The target is a DNA-directed DNA polymerase from a viral metagenome. The site is a mostly helical surface where aromatic and aliphatic side chains lie among glutamates, and the binder is a nanobody.

Target sequence: MEYSLKEGIGGMMTECSFLAIDLSQIELRVAAHVSQDPTMLDVFRNDGDMHMTTACHMFGLPPEKIEDKAHRRPAKTVNFGTIYLISAKGLWSQFQHEGLTEFSERDCQHFLDSWRETYPGFFDWVEEVKAEARRTGMVRDMFGRIRWIPELKSYLPYVREAGIRQAVNAPIQSGAGGILKEAMRRLTPIIHEWQTAYGVVCRPLLQVHDELIFEVEDEYIPIIAPQFHEVMCTAVELTVPVKVDVECGKNWKQLEAYTI

Starting nanobody: EVQLVESGGGLVQPGRSLTLSCAASGFTFSGNYVTWYRQAPGKQRELVAFIMAGIIFYADSVKGRFTISRDNAKNSIYLQMNSLRPEDTALYYCAAAVRLERRRKHLEQYWGQGTQVTVSS

The predicted pose of the binder on its target:
């Protein structure tokens, strides 16, 4: 292998880019993991897109006819609403806030019914969680962390129902958050080593939801991006793959996909 | 002139072991970021393992079966591959990020040519 000729003369300016690394559909992958729903498992084990799958079923269309704004975006809202037990009225309200005003509350009920038919194993898991929460007053996430839910002891039915939703929501939210935290825990000493032992600009800038954004010297992106990608993909083992999407660029608002 | 030379590949039966080595000339492995990659036909190259000072990493597909190590006396990095499976079949590459002179900040990445590992009955 020939020596790389890209060398700086001492004191040259260092150019950097944004490196954005996102845990692809992680809440949905956690839902697949904890529920073991066969449709969800099949989607993620075959490197699929659950928003696409839901859109196809919701609208009765083949994948090639799914449009991003008309079909996939509403399906995304349904996926997240349903794993957190949204009602038809709640889904309709969420669509209004998103500017999706063409769907009636009746349409939203149809979407929820379609979702239940598509992912029936999820609701089997929900009933198991409800039963355990009523019996013990608590739930556990995939890391063994306990959430106590005192609302389950209320004499007020609407308070008990809110407690039940918390019991279902907590394992998924805690699972997704825990995966990102473990990824950062593993990346932290690596980032420190790049900065201190190698003198490379590699610094965390921002965490937004399931995305981490770093500033990295341009010449080291081909080295650091594969490293970070693999560390994040393996931070926690699920029964479905943890997928990480990598983007890079000079403009934070216009990052481009980076092929590992 | 920096060179990395991989060796130790070959044809083996499933369940057997191989040891890959990567010998360096023109620099020392000590204190440098060293990675084993592999690339199967028709697939993207994937990171298998790395060593970075006191940090050792393994991809999930090889964890528990593969071990990366460094021998500073021989200026070599090893990948011990146990319990080999047909899906481990690939061209295996060694790569190192190296600073050639202390006063330079810039690290250069060097690649070996690769060594073929084939796991089949």
């Amino acid at each position: 292998m020939e020596y790389s000729l890209k060398e700086g003369i001492g004191g040259m300016m260092t150019e950097c880019s944004f490196l954005a690394i996102d845990l692809s559909q992680i809440e949905l992958r956690v839902a697949a993991h904890v529920s073991q729903d066969p449709t969800m498992l099949d989607v993620f084990r075959n490197d699929g897109d659950m928003h696409m799958t839901t859109a196809c079923h919701m609208f009765g269309l083949p994948p090639e006819k799914i449009e991003d704004k008309a079909h996939r975006r509403p399906a995304k809202t349904v996926n997240f609403g349903t794993i957190y037990l949204i009602s038809a009225k709640g889904l309709w309200s969420q669509f209004q806030h998103e500017g999706l005003t063409e769907f009636s509350e009746r349409d939203c009920q149809h979407f929820l019914d379609s979702w239940r038919e598509t992912y029936p194993g999820f609701f089997d898991w929900v009933e198991e969680v409800k039963a355990e929460a009523r019996r013990t007053g608590m739930v556990r996430d995939m890391f063994g962390r306990i959430r106590w839910i005192p609302e389950l002891k209320s004499y007020l039915p609407y308070v008990r129902e809110a407690g039940i939703r918390q019991a279902v929501n907590a394992p998924i939210q805690s699972g997704a958050g825990g995966i990102l935290k473990e990824a950062m825990r593993r990346l932290t000493p690596i980032i420190h080593e790049w900065q201190t032992a190698y003198g490379v600009v590699c610094r965390p800038l921002l965490q937004v939801h399931d995305e981490l954004i770093f500033e990295v010297e341009d010449e080291y992106i081909p080295i650091i991006a594969p490293q970070f990608h693999e560390v994040m993909c393996t931070a926690v083992e699920l029964t479905v793959p943890v997928k990480v999407d990598v983007e890079c660029g000079k403009n934070w608002k216009q990052l481009e996909a980076y092929t590992i | 002139e920096v060179q990395l030379v991989e060796s130790g590949g070959g044809l083996v039966q499933p369940g057997r072991s191989l040891t890959l080595s990567c010998a360096a000339s023109g620099f020392t492995f000590s204190g440098n970021y060293v990675t084993w990659y592999r690339q199967a036909p028709g697939k993207q190259r994937e990171l298998v393992a790395f060593i970075m000072a006191g940090i050792i990493f393994y991809a999930d597909s090889v964890k528990g079966r593969f071990t990366i190590s460094r021998d500073n006396a021989k200026n070599s990095i090893y990948l011990q591959m146990n319990s080999l499976r047909p899906e481990d079949t690939a061209l295996y590459y060694c790569a190192a990020a190296v600073r050639l002179e202390r006063r330079r900040k810039h690290l250069e990445q060097y690649w070996g040519q690769g060594t073929q590992v084939t796991v089949s009955s």

The site spans target residues 186 to 234, including Ile190, Trp194, Tyr198, Tyr220 and Val231. All three of the nanobody's binding loops (CDRs) reach it, as does some framework. Numbering is sequential along each chain and follows no antibody scheme.

Every structure and outcome here is computed, and none has been measured. Each variant is made from, and compared with, the parent sequence: the best design so far.

## Variant 1

Problem: What do Phe50Tyr in CDR2 and Glu108Asn in CDR3 do together?

Solution: The variant comes out behind in the prediction, with no reliable placement on the target. Phe50 normally rests against target Ile190, Gln227 and Val231, while Glu108 has no stable contact. A hydroxyl may suit that largely nonpolar patch poorly, though neither mutation is tested alone.

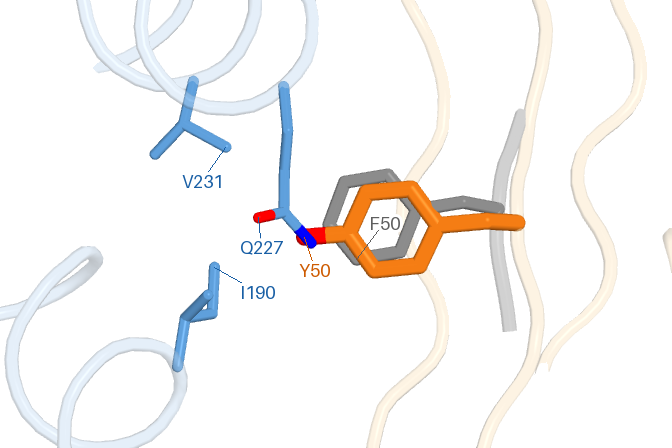
Phe50Tyr overlaid on the parent's pose, with the old side chain gray, the new one orange, and target Ile190, Gln227 and Val231 blue. These views use one predicted model apiece and draw its polar contacts as dashes; only those that persist from model to model count as bonds in the text.

## Variant 2

Problem: How does Met52Gly in CDR2 fare alongside Leu100Tyr in CDR3?

Solution: The pair underperforms in silico, and its docking is uncertain. Met52 lies against target Ile190, Glu193, Trp194 and Tyr198, whereas Leu100 has no regular partner. Removing methionine's flexible, nonpolar side chain is the likelier cause.

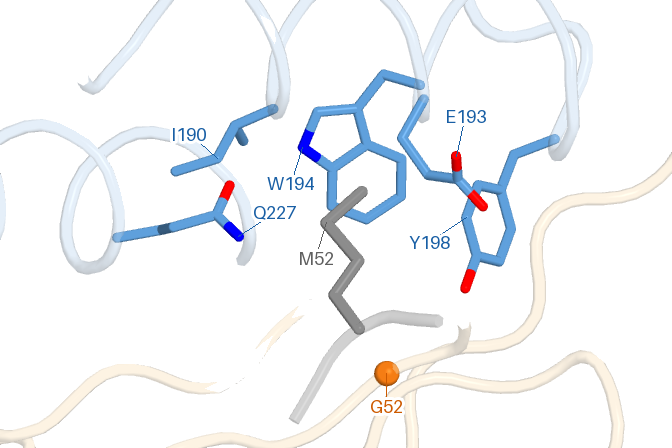
Met52Gly on the parent's pose, near target Ile190, Glu193, Trp194 and Tyr198.

## Variant 3

Problem: What happens with Gly31Asn in CDR1?

Solution: It comes out ahead in the prediction and becomes the parent sequence. Asn31 keeps glycine's backbone hydrogen bond to target Tyr198, while binder His106 stops packing against target Glu219. These contacts do not explain the gain.

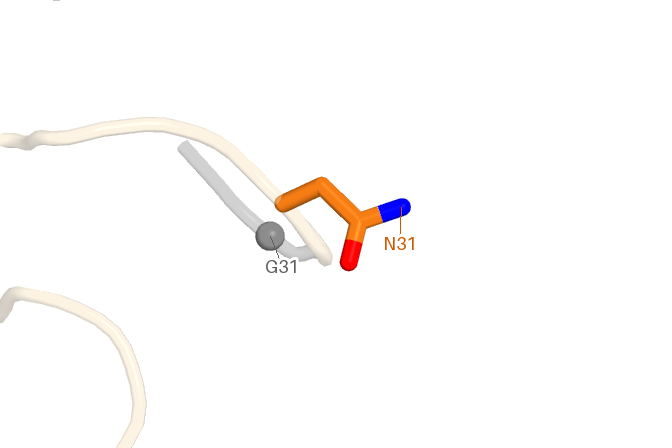
Gly31Asn, with no target residue close enough to draw.

## Variant 4

Problem: How does CDR3 respond to Leu107Asn?

Solution: The variant falls far behind in the prediction and has no dependable pose. Leu107 packs against target Tyr198 and Tyr220, with a backbone hydrogen bond to the latter. Asparagine is similar in size but polar, suggesting that these rings need a hydrophobic neighbor.

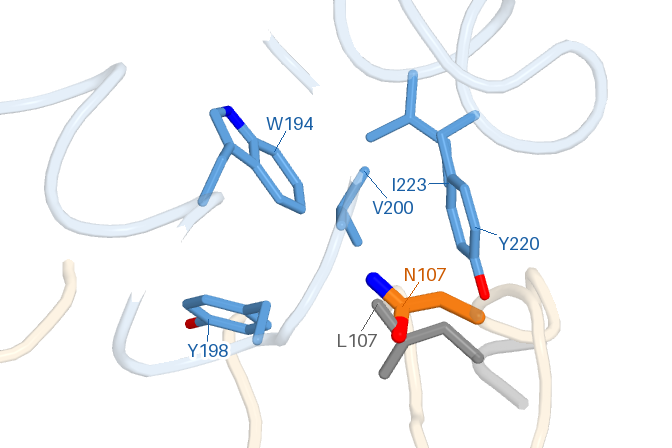
Leu107Asn on the parent's pose, near target Trp194, Tyr198 and Tyr220.

## Variant 5

Problem: What about Met52Phe in CDR2 with Arg99Glu in CDR3?

Solution: In silico, this underperforms badly, leaving the complex uncertain. In the parent, Arg99 lies against target Tyr198 and hydrogen-bonds to its backbone, a donor role glutamate cannot fill. A rigid phenylalanine may also crowd Met52's place beside target Trp194. Either could be responsible.

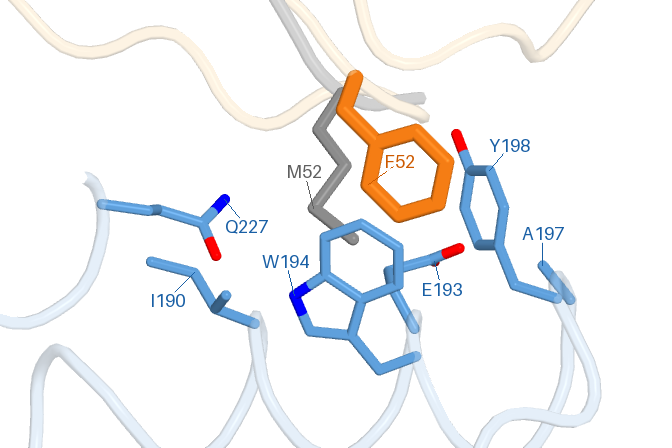
Met52Phe on the parent's pose, near target Ile190, Glu193, Trp194 and Tyr198.

## Variant 6

Problem: Where do Phe57Leu in CDR2 and Arg104Tyr in CDR3 leave the design?

Solution: It ends up far behind in the prediction, without a convincing pose. Phe57 covers target Glu230, Val231 and Thr234, while Arg104 has no lasting contact. Leucine may be too small for that stretch of helix, but its effect is not isolated.

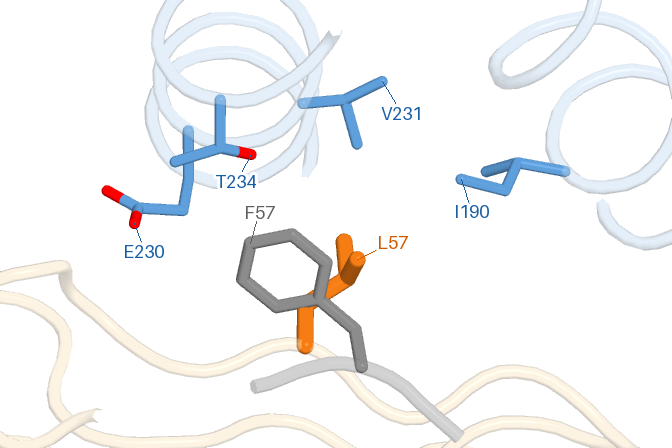
Phe57Leu beside target Ile190, Glu230, Val231 and Thr234.

## Variant 7

Problem: What if Tyr33Gln in CDR1 accompanies Phe50Tyr in CDR2?

Solution: The combination greatly underperforms in silico and cannot be placed with confidence. Tyr33 packs against target Trp194, Ile223 and Gln227, and Phe50 against target Gln227 and Val231. Both mutations add polarity, which plausibly disrupts this shared patch.

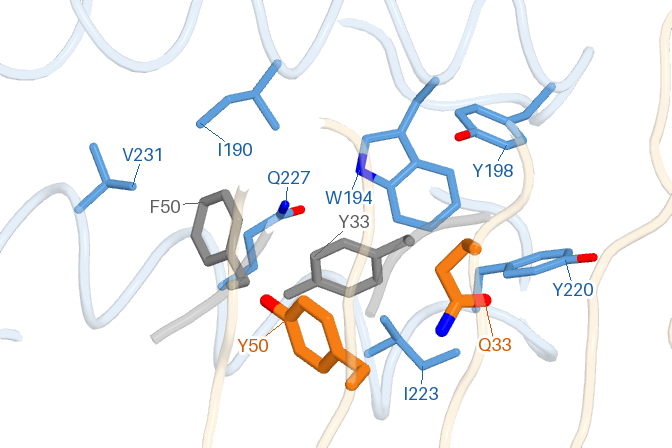
Tyr33Gln and Phe50Tyr near target Trp194, Ile223, Gln227 and Val231.

## Variant 8

Problem: How do Met52Pro in CDR2 and Leu107Met in CDR3 compare with the parent?

Solution: They come out far behind in the prediction, and no clear pose emerges. Both original residues touch target Tyr198. Proline restricts the backbone and lacks methionine's reach, while methionine lacks leucine's branching, so shape may matter as well as hydrophobicity.

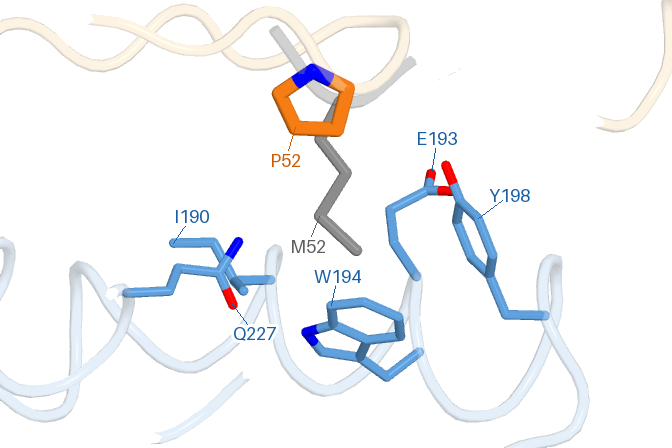
Met52Pro on the parent's pose, near target Ile190, Glu193, Trp194 and Tyr198.

## Variant 9

Problem: What is the effect of Asn32Gly in CDR1?

Solution: It underperforms by a wide margin in silico, with its placement unresolved. Asn32 only grazes target Tyr198, so direct contact explains little. Glycine may loosen the loop that positions the neighboring residues.

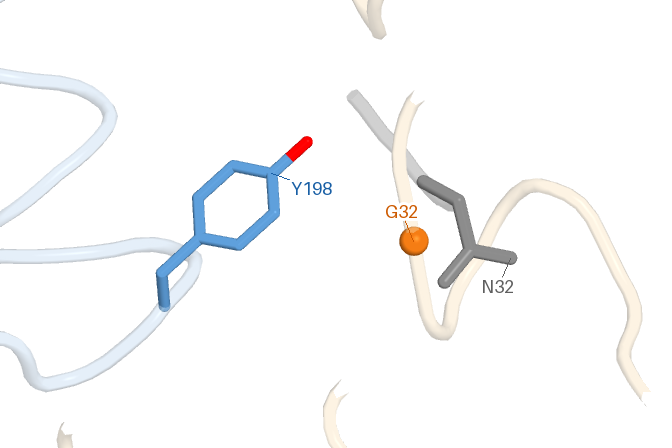
Asn32Gly on the parent's pose, beside target Tyr198.

## Variant 10

Problem: What follows from Tyr33Leu in CDR1 plus Lys105Gly in CDR3?

Solution: This variant comes out far ahead in the prediction and is the new parent sequence. Leu33 retains the packing on target Trp194 and the backbone hydrogen bond to target Tyr198, but gives up Ile223 and Gln227. Gly105 drops lysine's faint contacts with target Gly199 and Tyr220, and binder Asn31 loses its backbone bond to Tyr198.

Lost contacts do not account for the gain. Compact, nonpolar leucine may fit better, or glycine may relax CDR3, but the two cannot be separated.

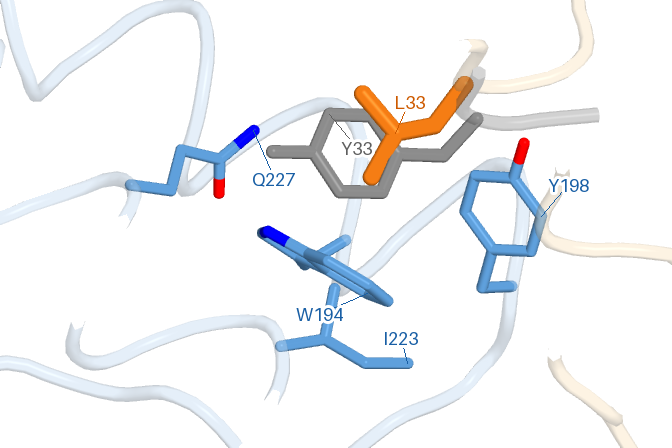
Tyr33Leu beside target Trp194, Tyr198, Ile223 and Gln227.

## Variant 11

Problem: How does Gln109Arg in CDR3 fare?

Solution: The prediction puts it far behind. Both side chains pack against target Ile223, but with arginine the nanobody shifts position. A longer, charged residue may be hard to accommodate beside this nonpolar partner.

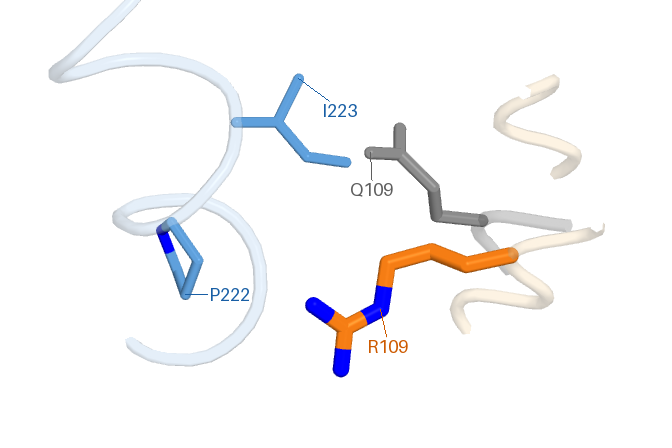
Gln109Arg beside target Pro222 and Ile223.

## Variant 12

Problem: What do Arg104Tyr and Leu107Ile do within CDR3?

Solution: Together they underperform in silico. Ile107 preserves the contacts with target Tyr198 and Tyr220 but loses Trp194, and Tyr104 loses arginine's light touch on target Met12. Binder Ala97 gains a backbone hydrogen bond to Tyr198. Isoleucine's different branching may fit less well, though either mutation could contribute.

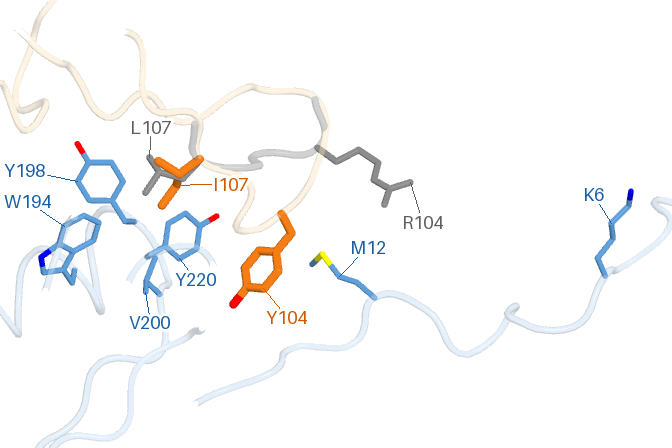
Leu107Ile and Arg104Tyr with target Met12, Trp194, Tyr198 and Tyr220.

## Variant 13

Problem: What does Arg104Glu in CDR3 do alone?

Solution: It comes out behind in the prediction. Only a marginal contact with target Met12 disappears, which hardly explains the result. A negative charge may be unfavorable in this part of the loop.

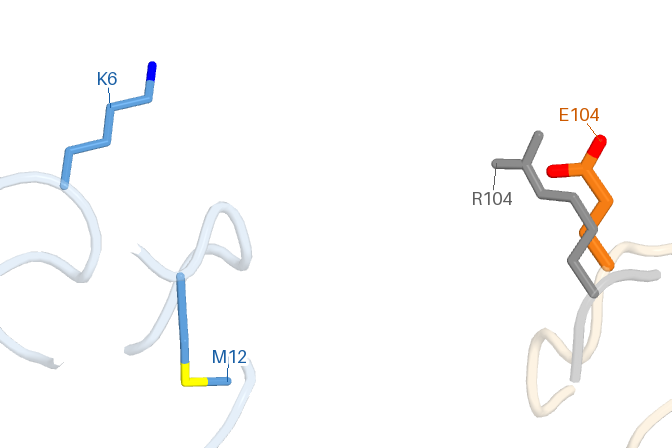
Arg104Glu near target Lys6 and Met12.

## Variant 14

Problem: How does Asn31Ile in CDR1 combine with Arg99Tyr in CDR3?

Solution: The variant underperforms heavily in silico and lacks a trustworthy pose. Asn31 only brushes target Tyr198, whereas Arg99 packs against it and bonds to its backbone. Losing arginine is the likelier cause, consistent with variant 5, although both cases include a second mutation.

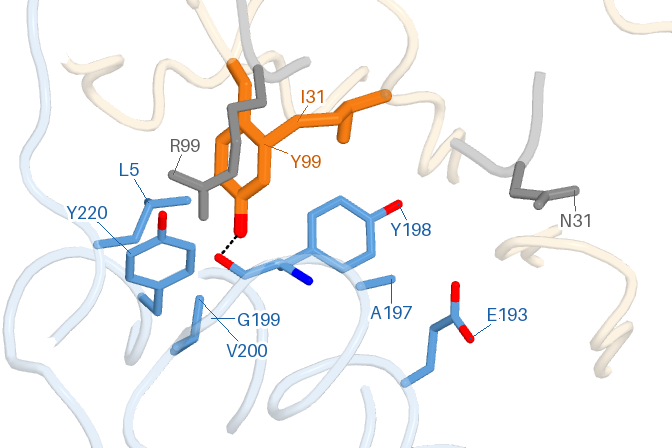
Arg99Tyr and Asn31Ile near target Ala197, Tyr198 and Gly199.

## Variant 15

Problem: What happens when CDR3 carries Ala97Val and Arg104Pro?

Solution: The pair outperforms the parent sequence in silico, and both are kept. Val97 packs against target Tyr198, which alanine scarcely reaches, while Pro104 has no steady partner. Binder Arg99 adds a hydrogen bond to the backbone of target Ala197, and binder Leu107 loses contact with Trp194. Valine may fill a gap, or proline may stiffen the loop.

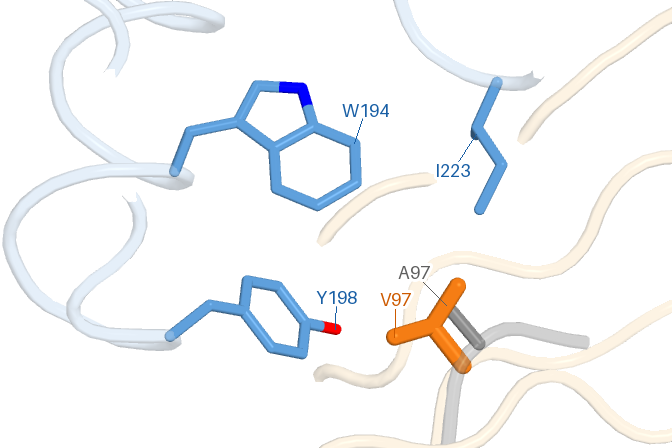
Ala97Val beside target Trp194, Tyr198 and Ile223.

## What this target wants

Variant 15 is the best design overall, far ahead of the start in the prediction and with a confidently modelled interface. It carries Gly31Asn, Tyr33Leu, Ala97Val, Arg104Pro and Lys105Gly.

Final sequence: EVQLVESGGGLVQPGRSLTLSCAASGFTFSNNLVTWYRQAPGKQRELVAFIMAGIIFYADSVKGRFTISRDNAKNSIYLQMNSLRPEDTALYYCAAVVRLERRPGHLEQYWGQGTQVTVSS

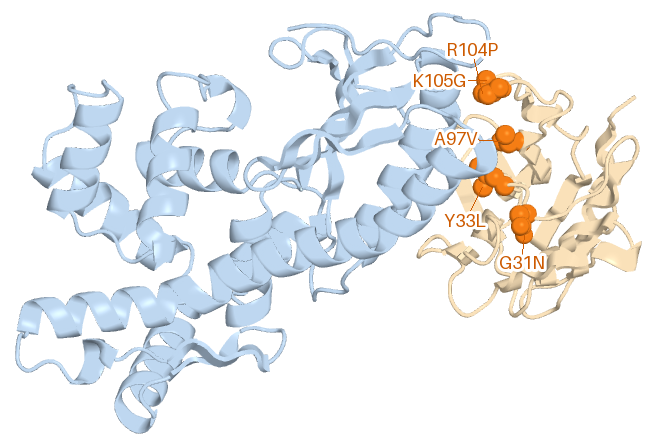
The final complex, with the target pale blue, the binder pale orange and side chains that differ from the start as orange spheres.

The predictions favor nonpolar, nonaromatic side chains around target Trp194 and Tyr198, supplied by binder Leu33, Met52, Val97 and Leu107. Beside them, binder Arg99 donates hydrogen bonds to the target backbone. Binder Phe50 and Phe57 provide aromatic cover around target Val231, and uncharged Gln109 suits target Ile223.

The clearest things to avoid, each tested alone, are polar asparagine at binder position 107, arginine at 109, glycine at 32 and glutamate at 104. With less certainty, paired mutations also argue against adding a hydroxyl at 50, shrinking Phe57, or replacing Met52 or Arg99. Overall, the predictions appear to favor a good fit around the target's aromatic residues over simply having more contacts.